The surface in question on the target, UniProt Q9Y6X5, is a patchwork of helices, loops and a short stretch of strand, where charged side chains mix with aromatic ones and serines. The binder is a nanobody, numbered sequentially along its chain rather than by an antibody scheme. All structures and binding outcomes here are computed predictions, not measurements.

Target sequence: LPPKLLLVSFDGFRADYLKNYEFPHLQNFIKEGVLVEHVKNVFITKTFPNHYSIVTGLYEESHGIVANSMYDAVTKKHFSDSNDKDPFWWNEAVPIWVTNQLQENRSSAAAMWPGTDVPIHDTISSYFMNYNSSVSFEERLNNITMWLNNSNPPVTFATLYWEEPDASGHKYGPEDKENMSRVLKKIDDLIGDLVQRLKMLGLWENLNVIITSDHGMTQCSQDRLINLDSCIDHSYYTLIDLSPVAAILPKINRTEVYNKLKNCSPHMNVYLKEDIPNRFYYQHNDRIQPIILVADEGWTIVLNESSQKLGDHGYDNSLPSMHPFLAAHGPAFHKGYKHSTINIVDIYPMMCHILGLKPHPNNGTFGHTKCLLVDQWCI

Starting nanobody: QVQLVESGGGLVQPGGSLRLSCVASGFTFSGSDYYAIGWFRQAPGKEREGLSSISGSSEGYTSYSDSVKGRFTISRDNAKNTVYLQMNSLKPEDTAVYYCAAGEYIRGSDYWTYDYWGQGTQVTVSS

The predicted pose of the binder on its target:
């Protein structure tokens, strides 16, 4: 049978939720498959960049989706959640669904994964849904399973995206045990529904399924605010993105803006672009602004007003609170195997291997994931 | 065009109860996990305070601030496109203008935003 892969993301699913909450359905999925307990994601630890890193194997500076809010000074273009459809933003890399469907007798399907409703290199997923947060998980799953079962050429790669627990993590904060327990139980029920639907349709035994996420979540507080307006007049810069990684485009001399900001708070690091730590792999793209501000974990950069956030992400990717997990089940994967850590960019070459695709140049290391796979010799 | 209209405010003695209503029009609240109606209040000279919210999901998930948890209950009637705030054990410090607001989650903004607000209804708790 041709290899098939379903890639599922539950946005904002922090790795340690697995240890701190009950997941009978996800634990059963893991018991019959594999778990990677921590996935070290890319900086900045935001939704659009990390979802694109999963499907390209590239750091943000290399794939060009460097934040959820971006500005390109040459073209004067803006990118945001409501303005994300211009292929210009996405064309610096080739996502796996494009590579997949350019193979003979293959197609790709997508239910809401970031970028899948955009033509990239003049190619859009063979079957897709335009992004609409109002569409239920059940409807997204119905479309994906219909396409996996009934398409010619057959769908061999499919993606499925869900907004929780990110939405609730922002609303309540990860420390709100009552609300997060309820939300995470609902997600576990959705995973149970996913597995049951795949079994009922005869897909389960021959479909590889990866369940992962883009980032975690940390607790915020009104006691942990960095008031940017107390340090610098907003007239001196254009604000491209605010918190927890602010993107600052100076309107006056860059050194002057930097000097006004560098001592603003002991809970914020201020970087000229060339001084951004090399470990972030976050420097070599024109979409990265000349100055960035990186708040400490749990701190919120605000202008001159209070924050309503109780949870956030985007912080330093070395923080365990920013790390998601990965679980997988299917004919390509071992049963009952746990692995401690991979890099999020490693998922791409693994997926290419499973699908028999030649990966584009990327930052992933196949060796990091080979112990998950039955056809590989694990050292 | 989204509109929200509050009603049910008034004068009440300490320890008493009131029920506020928020009727929404131009917006179907139910059926989406990513919409919410929230109740807020603002006392004279103070910042606006969030009190409670209910999601548009079929389950109708609720949240409460610590200042009202155990005393206030949010609920909804989807057929009337209406959200209620039952306020019990009222105290003089609950005196404020009460607002309902409609908001949504936007995945790329990492916020719940409340973009549509009612005109407010006065609640006064005094002996």
């Amino acid at each position: 049978l041709p290899p098939k892969l379903l890639l599922v993301s539950f946005d904002g699913f922090r790795a340690d939720y697995l240890k701190n909450y009950e997941f009978p359905h996800l634990q059963n999925f893991i018991k019959e498959g594999v778990l990677v307990e921590h996935v070290k994601n890319v900086f900045i630890t935001k939704t659009f960049p990390n979802h694109y890193s999963i499907v390209t194997g590239l750091y943000e500076e290399s794939h060009g989706i460097v934040a959820n809010s971006m500005y390109d000074a040459v073209t004067k273009k803006h990118f945001s959640d409501s303005n994300d459809k211009d292929p210009f933003w996405w064309n610096e890399a080739v996502p796996i669904w494009v590579t997949n469907q350019l193979q003979e007798n293959r197609s790709s399907a997508a239910a809401m994964w970031p970028g899948t409703d955009v033509p990239i290199h003049d190619t859009i997923s063979s079957y897709f849904m335009n992004y609409n947060s109002s569409v239920s998980f059940e409807e997204r799953l119905n479309n994906i399973t219909m396409w996996l079962n009934n398409s010619n050429p057959p769908v061999t790669f499919a993606t499925l995206y869900w907004e929780e627990p990110d939405a609730s993590g922002h609303k309540y904060g990860p420390e709100d045990k009552e609300n997060m327990s309820r939300v995470l139980k609902k997600i576990d029920d959705l995973i149970g529904d996913l597995v049951q639907r795949l079994k009922m349709l005869g897909l389960w035994e021959n479909l590889n399924v990866i369940i992962t996420s883009d980032h975690g979540m940390t607790q915020c507080s009104q006691d942990r605010l960095i008031n940017l307006d107390s340090c610098i007049d907003h007239s001196y810069y254009t604000l491209i993105d605010l918190s927890p990684v602010a993107a600052i485009l100076p309107k006056i001399n860059r050194t002057e803006v930097y000097n006004k900001l560098k001592n603003c708070s002991p809970h914020m690091n201020v970087y000229l672009k060339e001084d951004i730590p090399n470990r972030f792999y976050y420097q070599h793209n024109d979409r990265i602004q000349p100055i960035i501000l990186v708040a400490d974990e749990g701190w919120t950069i605000v202008l001159n007003e209070s924050s309503q956030k109780l949870g956030d992400h985007g912080y330093d990717n070395s923080l365990p609170s920013m790390h998601p997990f990965l679980a997988a089940h299917g004919p390509a994967f071992h049963k009952g195997y746990k692995h401690s850590t991979i890099n999020i960019v490693d998922i791409y070459p693994m997926m290419c291997h499973i699908l028999g695709l030649k990966p584009h140049p990327n930052n992933g290391t196949f060796g990091h994931t080979k112990c998950l796979l039955v056809d590989q010799w694990c050292i | 065009q989204v509109q929200l209209v509050e009603s049910g405010g008034g004068l009440v003695q300490p320890g008493g109860s009131l029920r506020l209503s928020c009727v929404a029009s131009g917006f179907t609240f139910s059926g989406s996990d990513y919409y919410a109606i929230g109740w807020f209040r603002q006392a004279p000279g103070k910042e606006r305070e969030g009190l409670s919210s209910i999601s548009g999901s079929s389950e109708g998930y609720t949240s409460y601030s610590d200042s009202v948890k155990g005393r206030f209950t949010i609920s909804r009637d989807n057929a009337k496109n209406t959200v209620y705030l039952q306020m019990n054990s009222l105290k003089p410090e609950d005196t404020a203008v009460y607002y309902c607001a409609a908001g949504e989650y936007i995945r790329g903004s990492d916020y719940w935003t409340y973009d549509y607000w009612g005109q407010g209804t006065q609640v006064t708790v005094s002996s």

Each design mutates the incumbent, the best nanobody so far.

## Design 1

Does R to W at position 107 improve binding to the target? No, predicted binding is neither better nor worse. The starting nanobody has no reliable placement on the target, and trading a positive charge in CDR3 for a large aromatic ring does not supply one. The start remains the incumbent.

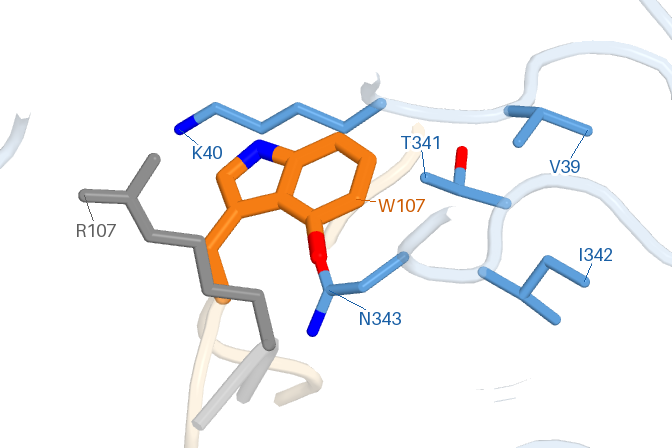
R to W at position 107, with the old binder overlaid on the new pose, the old side chain gray, the new one orange, and target V39, K40, T341, I342 and N343 blue. Each close-up shows one of several predicted models, with close polar atoms joined by dashes; the text counts only contacts that most of the models share.

## Design 2

Is S to K at position 57 an upgrade or a downgrade? Neither, it is predicted to be a sideways move. With a long, positive side chain in CDR2, the nanobody's placement is just as uncertain, and the mutation is dropped.

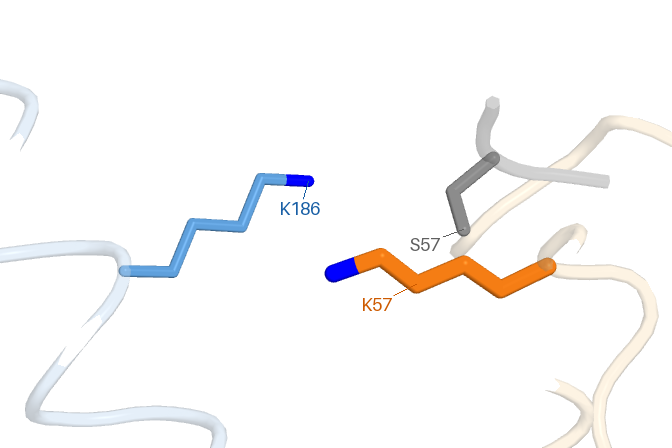
S to K at position 57, shown with target K186.

## Design 3

What is S to Y at position 57 likely to do to binding? Likely nothing, by the prediction. An aromatic ring does no more than lysine to settle the nanobody, so there are no dependable contacts to interpret. Serine stays.

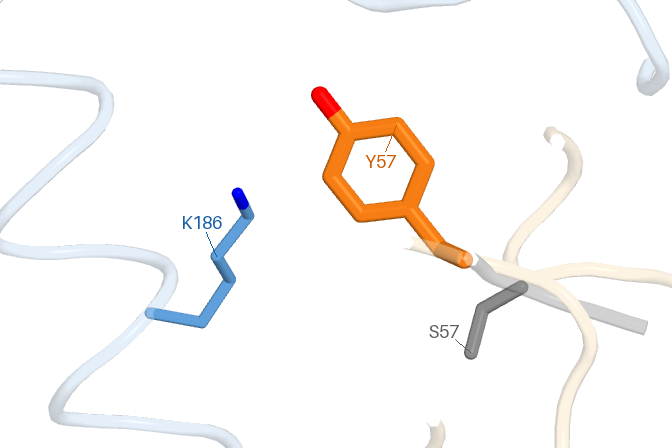
S to Y at position 57, shown with target K186.

## Design 4

Does Y to H at position 111 represent an improvement? No, predicted binding is equally poor. Neither ring at this CDR3 position gives a trustworthy pose. Despite the tie, this design becomes the incumbent and carries H111 forward.

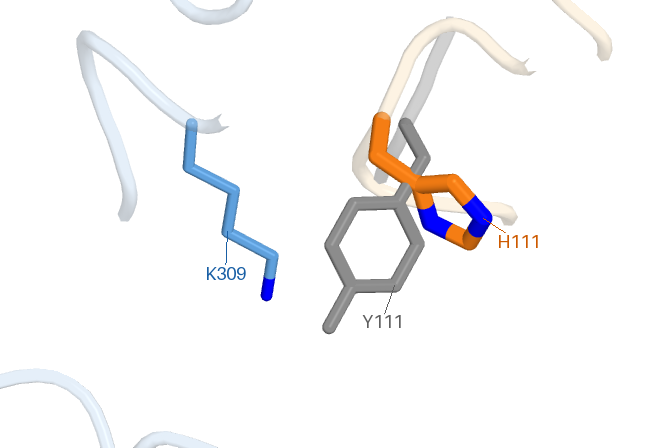
Y to H at position 111, shown with target K309.

## Design 5

Are S to D at position 55, G to S at position 56 and H to Y at position 111 an upgrade or a downgrade? Neither, as modelled. Adding an acid and removing a flexible glycine in CDR2, while restoring the CDR3 tyrosine, leaves the binding mode unresolved. None is kept.

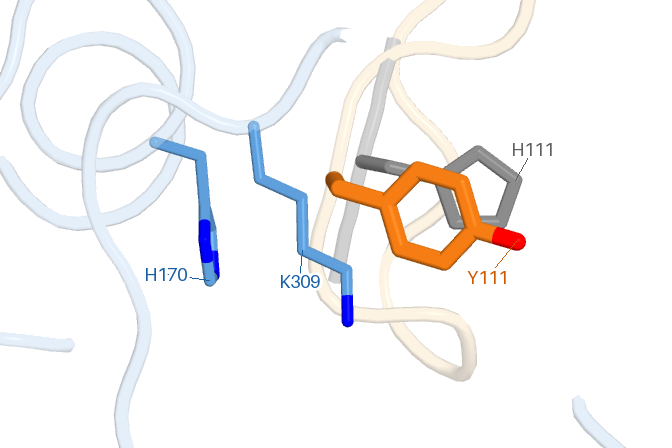
H to Y at position 111, shown with target H170 and K309.

## Design 6

What are Y to F at position 34 and Y to F at position 61 likely to do to binding? Likely enhance it greatly, the prediction says, and this becomes the incumbent.

The nanobody now takes a well-defined pose. Its F34, in CDR1, nestles against target S133, W162, E163, E164 and A167, while its F61, in CDR2, lies against target R182, V183 and K186. Each mutation removes only a hydroxyl, which may let a ring fit without burying a polar group. This design alone cannot say which matters.

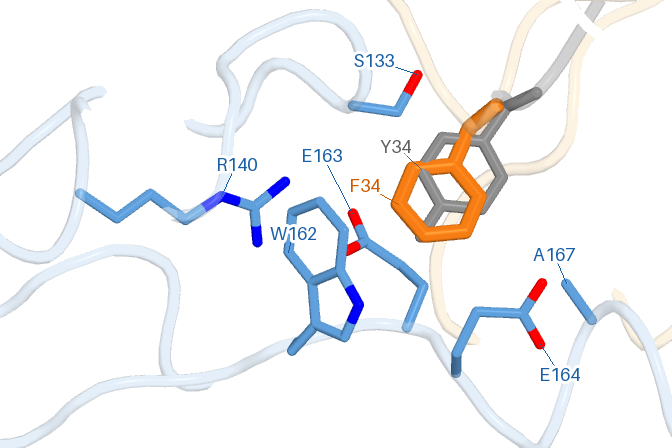
Y to F at position 34, shown with target S133, R140, W162, E163, E164 and A167.

## Design 7

Does T to I at position 62 improve binding? No, the predicted result is about the same. This CDR2 residue hydrogen-bonds to target Y172 through its backbone in both versions, which may explain why the side chain matters little. Elsewhere, contacts form with target D81, S306 and K309, and one with S134 lapses. Threonine stays.

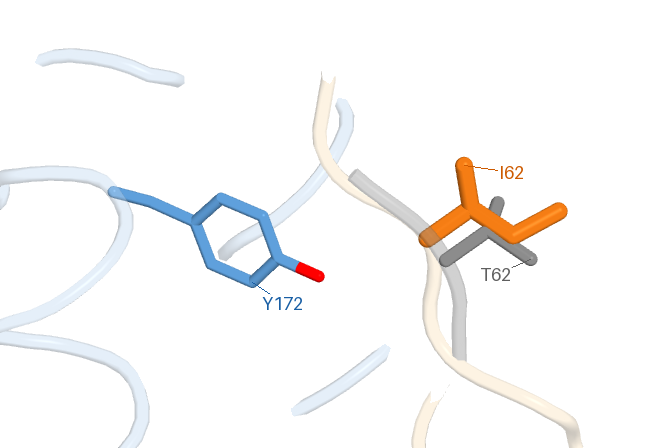
T to I at position 62, shown with target Y172.

## Design 8

Are F to Y at position 34, S to D at position 53 and Y to F at position 105 an upgrade or a downgrade? A large predicted downgrade, so the incumbent stands.

Binder Y34 keeps the ring's packing and adds hydrogen bonds to target W162, E163 and E164. In CDR2, D53 turns a hydrogen bond with target K171 into a salt bridge. In CDR3, F105 still touches target A167 and H170, but loses the hydrogen bonds to D166 and S133 and the packing against E163 and D166.

More polar bonds need not help, since burying polar groups means stripping away their water. The hydroxyl gained at 34 and the one lost at 105 are both plausible causes, but neither is isolated.

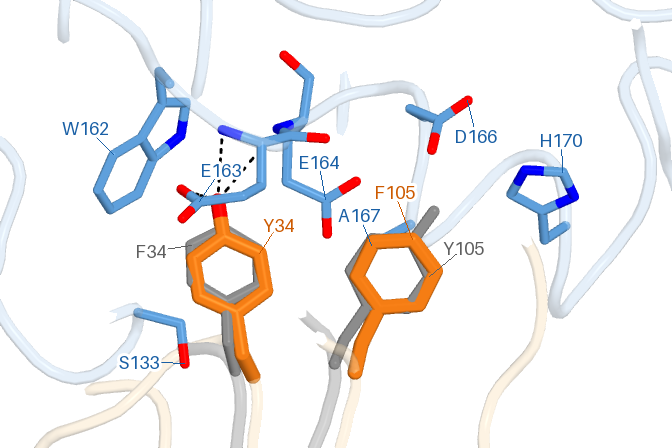
F to Y at position 34 and Y to F at position 105, shown with target S133, W162, E163, E164, D166, A167 and H170.

## Design 9

What are S to Y at position 55 and S to R at position 57 likely to do? They are predicted to enhance binding, and both join the incumbent.

The two CDR2 serines offer little: S55 has no lasting contact and S57 only grazes target K186. Now binder Y55 hydrogen-bonds to target E164 and S168 and leans on K171, while binder R57 bonds to the backbone of target S134. Longer reach seems to outweigh contacts lost elsewhere with target S133 and S134, though the credit belongs to the pair.

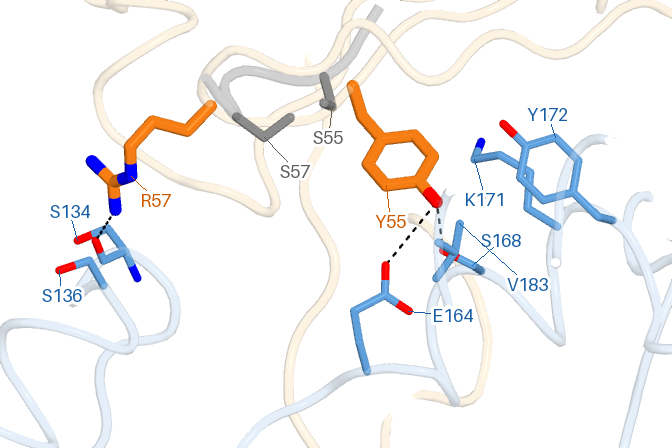
S to Y at position 55 and S to R at position 57, shown with target S134, S136, E164, S168, K171, Y172 and V183.

## Design 10

Does G to S at position 60 improve binding? No, computed binding is essentially unchanged. Unlike glycine, the CDR2 serine makes a backbone hydrogen bond to target R182. Among other shifts, binder E59 moves its salt bridge from target K186 to R182, and binder Y55 loses its bond to target E164. Gains and losses appear to cancel, and glycine stays.

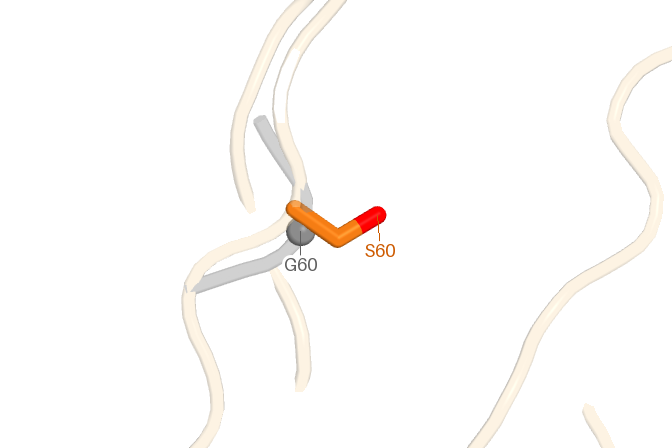
G to S at position 60, with no target residue near enough to draw.

## Design 11

Are G to A at position 31, S to D at position 53 and I to V at position 106 an upgrade or a downgrade? Neither, the prediction is level and the incumbent stays.

Binder residue 31, in CDR1, only brushes target S134 either way. Binder D53 again forms a salt bridge with target K171 in place of a hydrogen bond, and the shorter V106 loosens CDR3's packing against target D81. That aspartate is tolerated here suggests it is not the main problem in design 8.

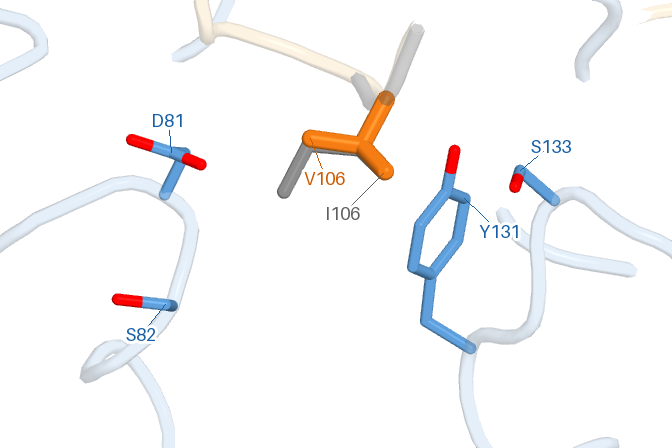
I to V at position 106, shown with target D81, S82, Y131 and S133.

## Design 12

What are G to S at position 60 and F to Y at position 61 likely to do? Likely nothing to predicted binding, and the pair is not kept. Binder S60 finds no steady partner this time, and either ring at 61 rests on target R182 and V183. Since the hydroxyl at 61 seems harmless, the gain in design 6 probably comes from position 34.

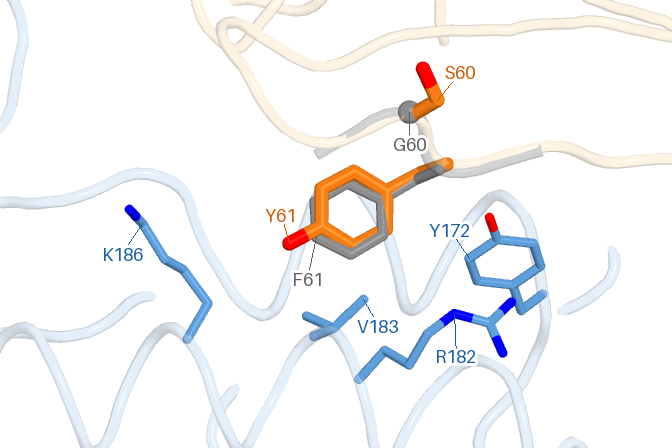
G to S at position 60 and F to Y at position 61, shown with target Y172, R182, V183 and K186.

## Design 13

Do E to D at position 59 and S to D at position 109 improve binding? No, they bring a large predicted regression and are discarded.

In CDR2, the shorter D59 keeps the salt bridge to target K186 but no longer packs against it. In CDR3, a serine that skims target D81 becomes a negative charge beside that acid. Binder T62 and S63 also lose their hold on target Y172. Repulsion is a plausible cause, but it cannot be separated from the changes in CDR2.

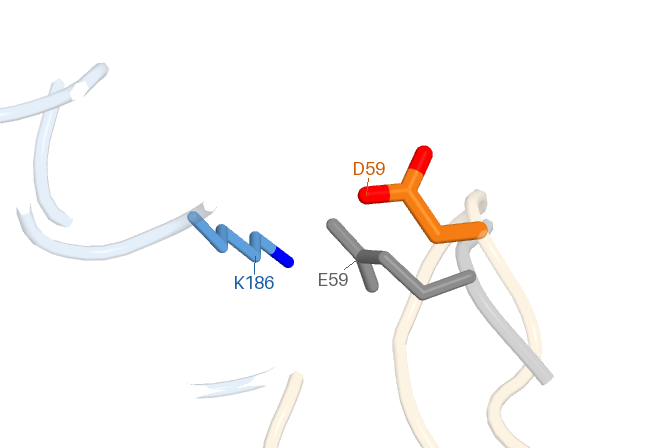
E to D at position 59, shown with target K186.

## Design 14

Are F to Y at position 61 and H to E at position 111 an upgrade or a downgrade? A slight predicted upgrade, making this the incumbent.

Binder Y61 covers target R182 and V183 just as phenylalanine does, and binder E111, like histidine, hardly reaches target K309. Attraction to that lysine might help, but the contacts do not explain the gain, and some with target E164 and Y172 even disappear.

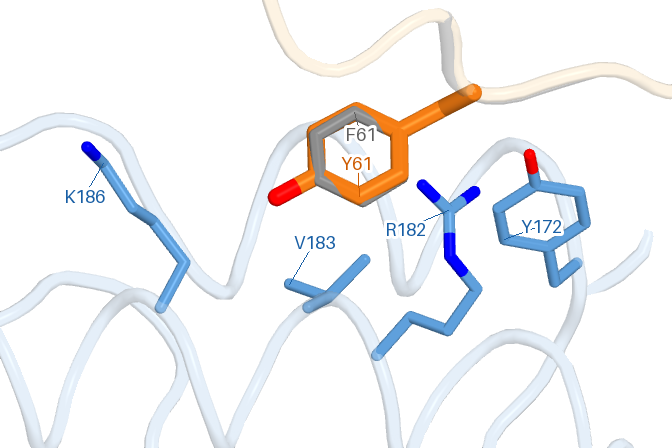
F to Y at position 61, shown with target Y172, R182, V183 and K186.

## Design 15

What is Y to V at position 105 likely to do to binding? It is predicted to diminish it sharply, so tyrosine stays. Binder Y105 hydrogen-bonds to target D166 and lies against A167 and H170, whereas with valine the nanobody has no reliable pose. A short, branched side chain probably cannot replace either the ring or its hydroxyl.

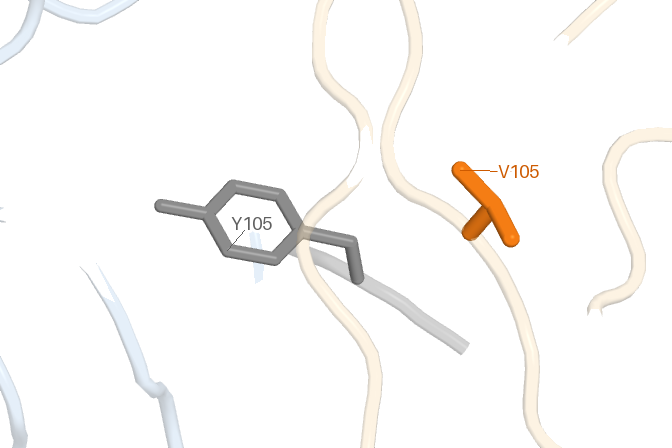
Y to V at position 105, with the old binder overlaid on the new pose and no target residue near enough to draw.

## The best design

Which design comes out ahead? Design 14, predicted to bind far better than the start. It carries Y to F at position 34, S to Y at position 55, S to R at position 57 and Y to E at position 111.

Final nanobody: QVQLVESGGGLVQPGGSLRLSCVASGFTFSGSDFYAIGWFRQAPGKEREGLSSIYGRSEGYTSYSDSVKGRFTISRDNAKNTVYLQMNSLKPEDTAVYYCAAGEYIRGSDEWTYDYWGQGTQVTVSS

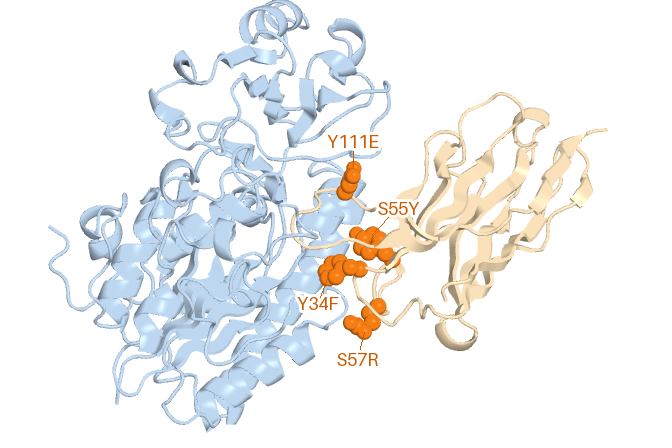
The whole final complex, with the target pale blue, the binder pale orange and side chains that differ from the start as orange spheres.

## What the target wants

What do the predictions favor? Chiefly, two aromatic rings beside target A167: phenylalanine at binder position 34, and tyrosine at 105 with its hydroxyl on target D166. In CDR2, they favor tyrosine at 55 together with arginine at 57, and keeping glutamate at 59 against target K186. Either phenylalanine or tyrosine serves at 61, and positions 60 and 62 tolerate the mutations tried.

CDR3 supplies much of the remaining modelled interface. Binder R107 forms a salt bridge with target D84, binder D110 forms one with target K46, and binder W112 rests on target A167 and K171, though none is mutated once the pose is established.

The predictions argue against valine at 105, against pairing tyrosine at 34 with phenylalanine at 105, and against shortening the acid at 59 while placing another beside target D81.